# Side-chain swaps in a minibinder against a Lachnospiraceae immunity protein

The starting design was an 84-residue helical minibinder that lay against a largely helical face of its target, an immunity protein 30 domain-containing protein from Lachnospiraceae. All structures were computed, so every effect on binding is a prediction rather than a measurement.

Target sequence: MLNTVKNIINKRVKLHEEDYYRIEECRNELIEILSKDELLTIDILNQLDDEEISYVSEVFEEIADNLNSVNYIDCLEKIYIKYPHLLLKYAIEAAKNNTDM

Starting binder sequence: IREELRKRVDELAKKLKSFSKESKGASKLLGMNPRIFANDIRRMRKLLKKEVFDQSKIDLVKEIANDVAKDLDKSIADYEKAMQ

The two are predicted to dock like this:
Amino acid sequence: MLNTVKNIINKRVKLHEEDYYRIEECRNELIEILSKDELLTIDILNQLDDEEISYVSEVFEEIADNLNSVNYIDCLEKIYIKYPHLLLKYAIEAAKNNTDM
Amino acid sequence: IREELRKRVDELAKKLKSFSKESKGASKLLGMNPRIFANDIRRMRKLLKKEVFDQSKIDLVKEIANDVAKDLDKSIADYEKAMQ
């Protein structure tokens, strides 16, 4: 599953910024895979580099809505500490708003 | 207030688009990724499209817009300094 997620991110990276329809398809594919199991999602996210995390951050709140997992939120906050330059504050806040804490 | 904030977000989006085009090819070398601001612009636009646009959403959009404006201006300044 890690390689599948990395391949979707790579596909997203290559899309022209105005190709809104295909960009949203990539986002939906990430949401589907990363919403299956909280432990799998946490394991995958901890293996992504900062550039890959920045693309997944586009859908942090949708994944949070599906998982409803405090452990997932804790994972995101640790990632923010690891990569503070990524401006994840509001993506994580949105994910927290979608999670019963 | 929704209209005012929408105009501000559109101005930030335009500034980001201009910076992304100008810095293309150099931004990674400088440790910059202009794309990171796009997520917060998208988030502000989602808030602005909500049927109920209450004070908590107004405050959040203002906060995000202020942070984006500050950080984007810093990135532009850093890029311009590097290109001198």

Binder helix 2 supplied most of the interface. Its Arg35, Arg42, Arg43 and Lys46 formed salt bridges across the target's acidic patch of Glu24, Glu58, Glu61 and Glu62, while its Ile36 and Phe37 rested against target Leu87. On helix 3, Leu60, Glu63, Ile64 and Asp67 gathered around target Tyr90. Helix 1 added a salt bridge from Lys17 to target Glu18.

## 1. p.Arg42Tyr

The swap p.Arg42Tyr left predicted affinity about unchanged and was not kept. Arginine had paired with target Glu24 and hydrogen-bonded to the Glu58 backbone, but sat near the like charge of target Arg27. Tyrosine lay against Arg27 and Glu58, perhaps offsetting the lost bonds through packing and reduced repulsion.

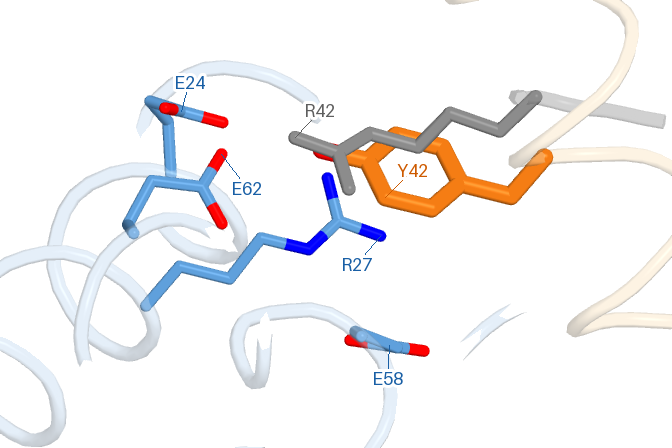
The p.Arg42Tyr swap, with the old side chain gray, the new one orange, and target Glu24, Arg27, Glu58 and Glu62 blue. Here and below, any dashes link polar atoms that lie close in one sampled model; a bond that most other predictions lack is treated as absent in the text.

## 2. p.Lys46Leu and p.Asp67Gln

The variant combining p.Lys46Leu and p.Asp67Gln underperformed the starting design in silico. Lys46 had bridged to target Glu61 and Glu62, and Asp67 had hydrogen-bonded to target Tyr90. Leucine cannot form salt bridges, but the variant could not be placed reliably, and neither swap could be singled out.

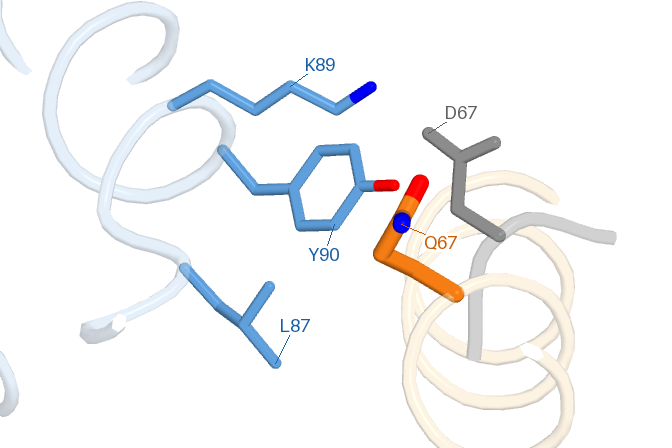
The p.Asp67Gln swap beside target Leu87, Lys89 and Tyr90.

## 3. p.Asp40Phe

With p.Asp40Phe, the design was less likely to bind, by the model. Asp40, on helix 2, had only grazed target Leu87 and Tyr90. A bulky ring may not fit there, although no dependable structure emerged to confirm this.

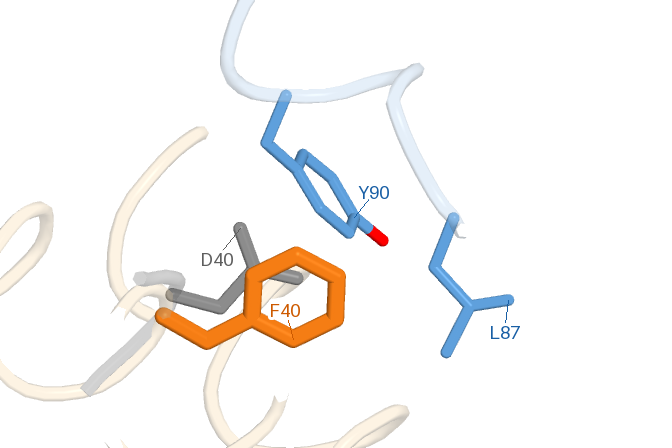
The p.Asp40Phe swap near target Leu87 and Tyr90.

## 4. p.Arg42Ala and p.Lys46Gly

Together, p.Arg42Ala and p.Lys46Gly lowered predicted affinity. They removed the positive charges that had paired with target Glu24, Glu61 and Glu62, and glycine also tends to destabilize helices. Either effect could have contributed, and the modeled binding geometry was uncertain.

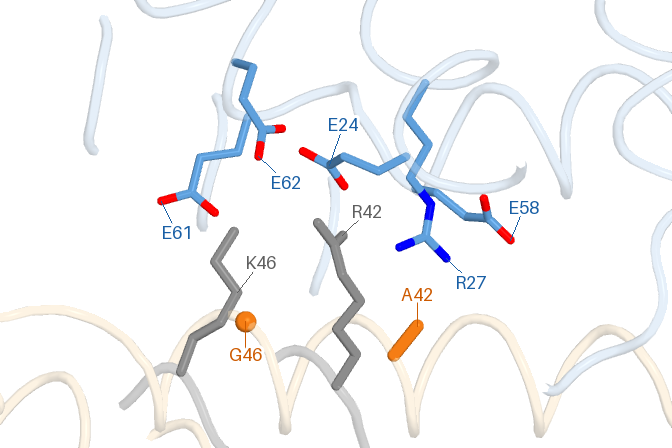
The p.Arg42Ala and p.Lys46Gly swaps with target Glu24, Arg27, Glu58, Glu61 and Glu62.

## 5. p.Arg43Tyr and p.Glu63Tyr

The pair p.Arg43Tyr and p.Glu63Tyr underperformed in silico, leaving the starting sequence as the best design so far. Binder Arg43 had formed a salt bridge with target Glu61, and binder Glu63 another with target Lys89. Neutral tyrosines could replace neither charge, a plausible cost, but their own contacts could not be established.

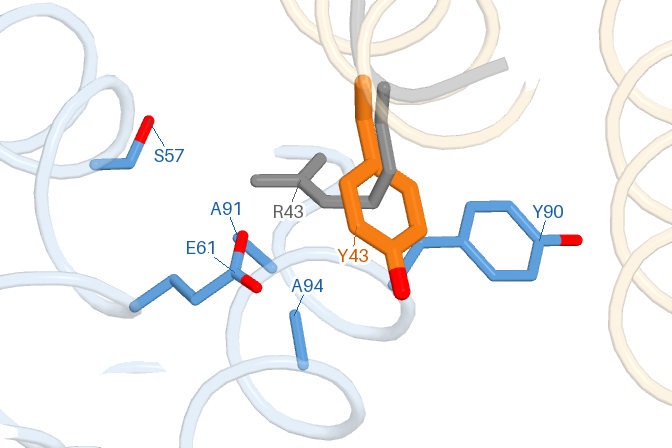
The p.Arg43Tyr swap among target Ser57, Glu61, Tyr90, Ala91 and Ala94.

## 6. p.Pro34Leu

The swap p.Pro34Leu gave far higher predicted affinity, and this variant became the best design so far. Neither proline nor leucine made steady contact with the target. Nearby, however, binder Lys28, Leu29 and Met32 settled against target Glu51, His85 and Asp50, respectively. Binder Arg35 lost its salt bridge to target Glu58 and its bond to the Ser54 backbone, but also escaped the like charge of target Arg12.

Proline lacks the backbone amide hydrogen used in helical hydrogen bonds, whereas leucine readily forms helices. The benefit was therefore probably indirect, arising from a better-seated first part of helix 2.

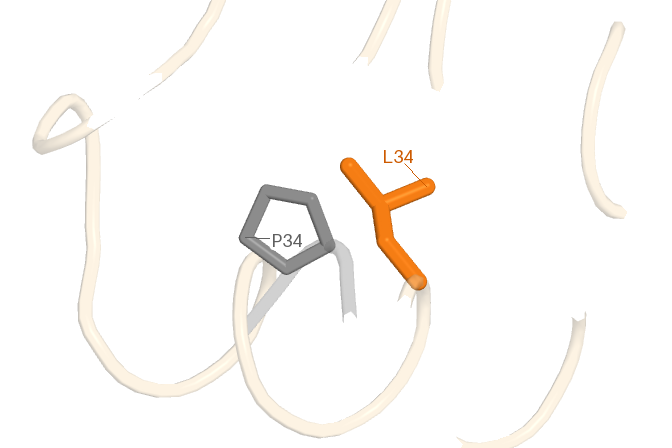
The p.Pro34Leu swap, with no target residue close enough to be drawn.

## 7. p.Asn33Ser

Added to the Leu34 design, p.Asn33Ser performed about equally in silico and was not retained. Asn33 had hydrogen-bonded to the backbone of target His85 and Leu87, whereas the shorter serine only brushed Leu87. Gains elsewhere, including a bond from binder Arg43 to the target's Ser57 backbone, may have compensated.

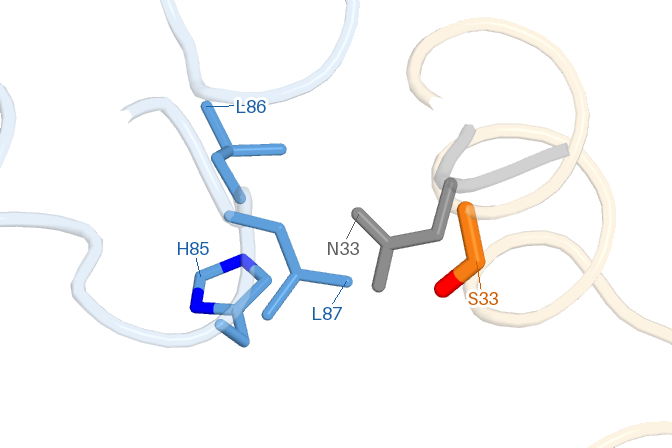
The p.Asn33Ser swap beside target His85, Leu86 and Leu87.

## 8. p.Arg35Tyr and p.Arg43Lys

Combining p.Arg35Tyr with p.Arg43Lys made the design much less likely to bind, by the model. Tyr35 hydrogen-bonded to target Arg12 and Glu58 instead of Ser54 and Tyr55. Lys43 kept the salt bridge to target Glu61 but no longer packed against that residue. Salt bridges from binder Lys17 to target Glu18 and from binder Arg42 to target Glu62 also disappeared. This variant alone could not apportion the loss between the swaps.

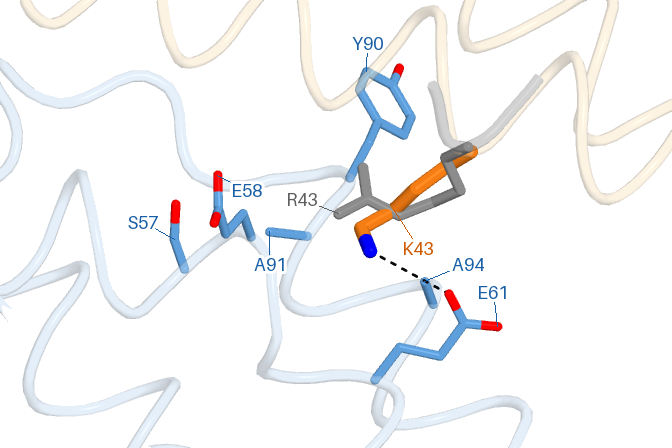
The p.Arg43Lys swap with target Ser57, Glu58, Glu61, Tyr90, Ala91 and Ala94.

## 9. p.Lys46Leu

On its own, p.Lys46Leu lowered predicted affinity relative to the Leu34 design. Lysine had paired with target Glu62, while leucine found no lasting partner. This edge of the acidic patch apparently rewarded a positive charge and offered little to a hydrophobic side chain.

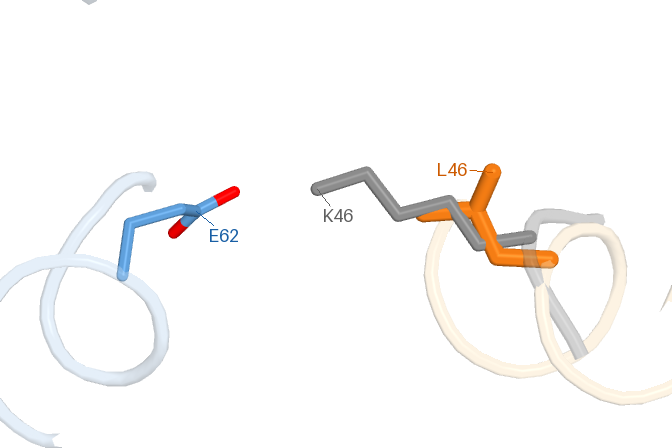
The p.Lys46Leu swap near target Glu62.

## 10. p.Asp40Gly

The p.Asp40Gly variant underperformed by a wide margin in silico. Aspartate's faint contacts with target Tyr90 and Ala91 vanished, which hardly explained so large a drop. Binder Ile36 also traded target Ser54 and Leu88 for Tyr90, and binder Glu63 lost its hydrogen bond to that tyrosine. A flexible glycine may have unsettled the middle of helix 2.

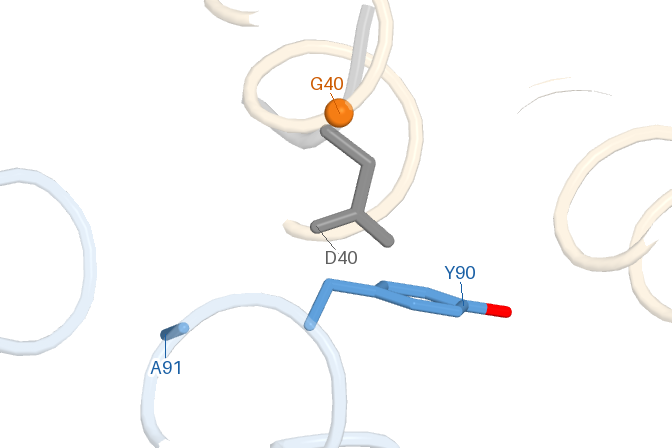
The p.Asp40Gly swap beside target Tyr90 and Ala91.

## 11. p.Lys21Glu and p.Leu29Lys

With p.Lys21Glu and p.Leu29Lys, predicted affinity was lower. Glu21, on helix 1, brought a negative charge close to target Glu17. Lys29 scarcely reached target His85, against which leucine had packed, and binder Asn33 lost its bonds to the target backbone. Repulsion and poorer packing were both plausible causes, but were not tested separately.

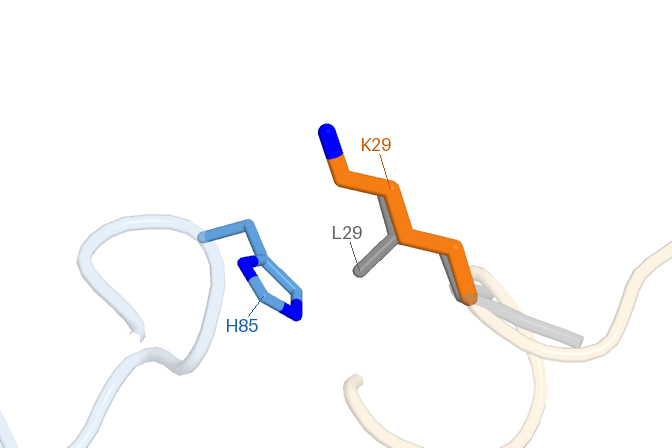
The p.Leu29Lys swap next to target His85.

## 12. p.Ile64Leu

The swap p.Ile64Leu made binding less likely, by the model. Both isomers reached target Tyr90 from helix 3, but with leucine, binder Glu63 no longer hydrogen-bonded to that tyrosine and binder Ile36 left target Ser54. Side-chain shape, beyond hydrophobicity alone, seemed to matter here.

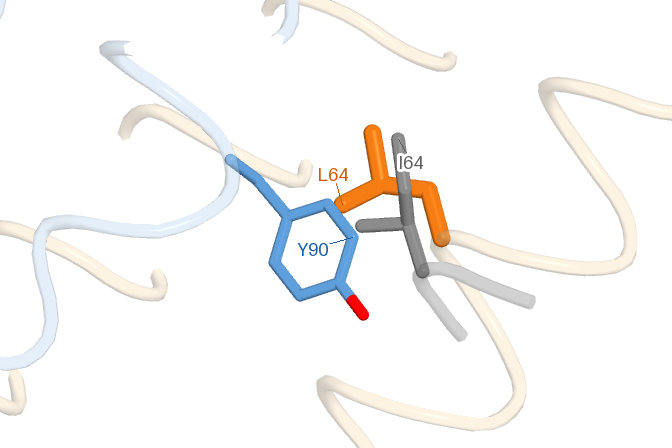
The p.Ile64Leu swap next to target Tyr90.

## 13. p.Ile36Tyr

The p.Ile36Tyr variant roughly matched the best design so far in silico and was not carried forward. Isoleucine had nestled among target Ser54, Leu86, Leu87 and Leu88; tyrosine retained only Leu87, and the binder shifted. Its Lys17, Lys28 and Leu29 lost contacts, while its Arg35 regained the salt bridge to target Glu58, suggesting a different but comparable fit.

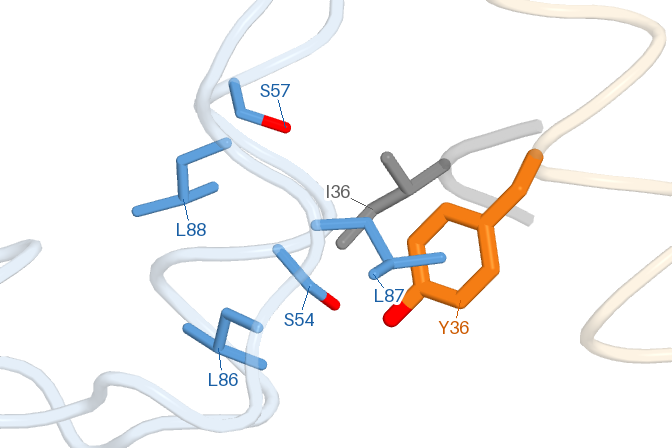
The p.Ile36Tyr swap among target Ser54, Ser57, Leu86, Leu87 and Leu88.

## 14. p.Arg42Tyr

Repeated in the Leu34 design, p.Arg42Tyr gave much lower predicted affinity. Here arginine had bridged to both Glu24 and Glu62 of the target, and tyrosine made no stable contact in return. The same swap had been neutral in the starting design, possibly because arginine lacked the Glu62 bridge there and tyrosine found a surface to rest on.

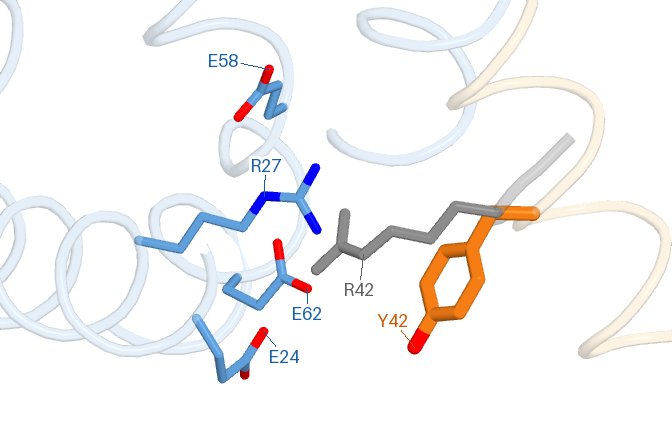
The p.Arg42Tyr swap with target Glu24, Arg27, Glu58 and Glu62.

## 15. p.Ile36Val

The variant carrying p.Ile36Val underperformed in silico. The smaller valine kept only target Leu87 among isoleucine's partners, and binder Asn33 lost its hold on target His85 and Leu87. Because tyrosine had given up the same direct contacts without penalty, the cost may have come from the disturbed neighbor or from the absence of a compensating shift.

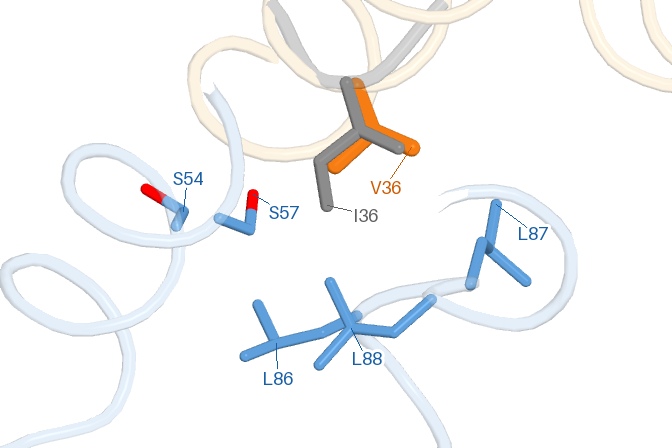
The p.Ile36Val swap among target Ser54, Ser57, Leu86, Leu87 and Leu88.

## 16. p.Arg43Lys

By itself, p.Arg43Lys left the design far less likely to bind, by the model. Lysine preserved the salt bridge to target Glu61 but lost arginine's packing against target Glu61, Ala91 and Ala94. Binder Arg42 again parted from target Glu62. Charge alone thus appeared insufficient, perhaps because arginine's broad, flat guanidinium group filled the site better. This swap could also have accounted for the drop in variant 8.

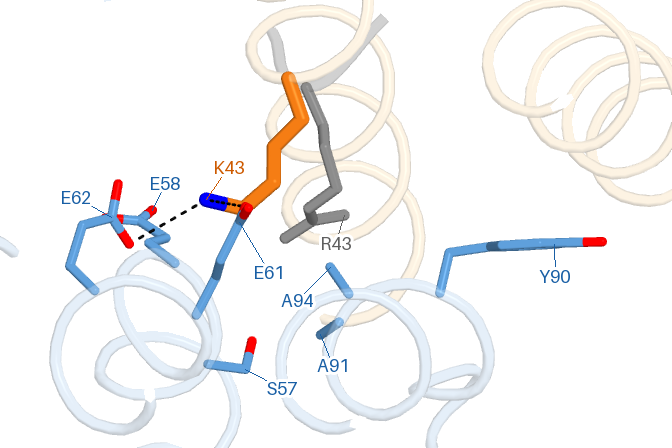
The p.Arg43Lys swap with target residues including Glu61, Glu62, Ala91 and Ala94.

## 17. p.Leu29Val and p.Asn33Gln

The combination of p.Leu29Val and p.Asn33Gln outperformed the best design so far in silico, and both swaps were kept. Val29 still lay against target His85. Gln33 maintained the bond to the His85 backbone and the packing against target Leu87, but lost the Leu87 backbone bond. Binder Ile36 also lost contact with target Leu86 and Leu88. These changes did not explain the gain, and neither swap could be credited alone.

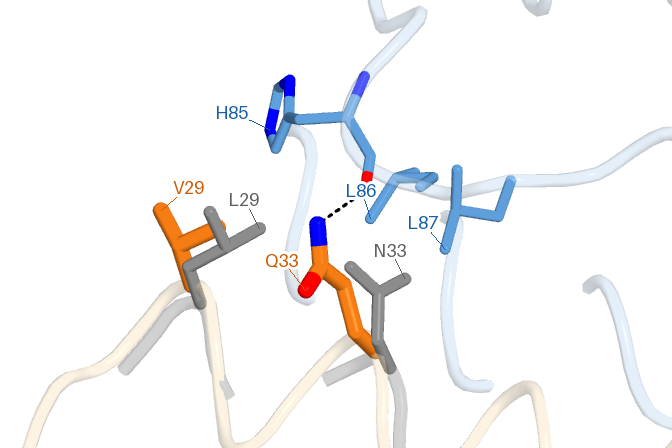
The p.Leu29Val and p.Asn33Gln swaps beside target His85, Leu86 and Leu87.

## The final design and what the target favors

The best design overall carried p.Leu29Val, p.Asn33Gln and p.Pro34Leu. Its predicted affinity was far higher than that of the starting design, and its interface was modeled with confidence.

Final binder sequence: IREELRKRVDELAKKLKSFSKESKGASKVLGMQLRIFANDIRRMRKLLKKEVFDQSKIDLVKEIANDVAKDLDKSIADYEKAMQ

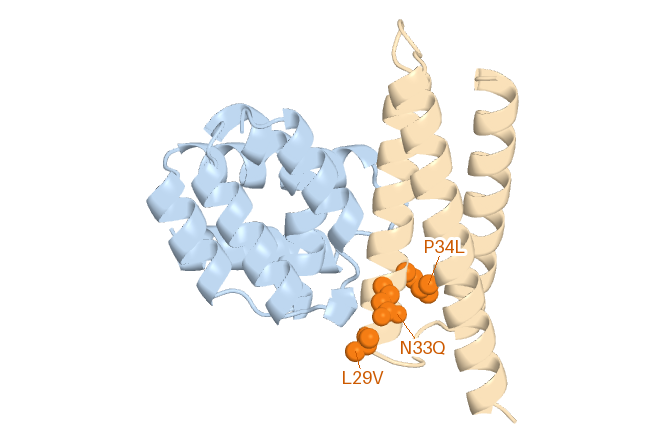
The final complex, with the target pale blue, the binder pale orange, and the side chains changed from the start as orange spheres.

The predictions favored a binder helix that presented positive charges to the target's glutamates: Arg42 to Glu24, Arg43 to Glu61 and Lys46 to Glu62. Earlier on that helix, hydrophobic Val29, Met32, Ile36 and Phe37 covered the target's His85 to Leu87 stretch, with Gln33 bonding to its backbone. Binder Lys28 paired with target Glu51, and binder Arg35 bonded to target Ser54 and Tyr55. Helix 3 held target Tyr90 with Ile64 and the hydrogen-bonding carboxylates of Glu63 and Asp67. Leucine was strongly preferred to proline at binder position 34, despite making no steady contact.

In the binder, the predictions argued against glycine or phenylalanine in place of Asp40, leucine at position 46, and tyrosine at position 42 once Leu34 was present. They also disfavored seemingly conservative swaps: valine at 36, leucine at 64 and, especially, lysine at 43.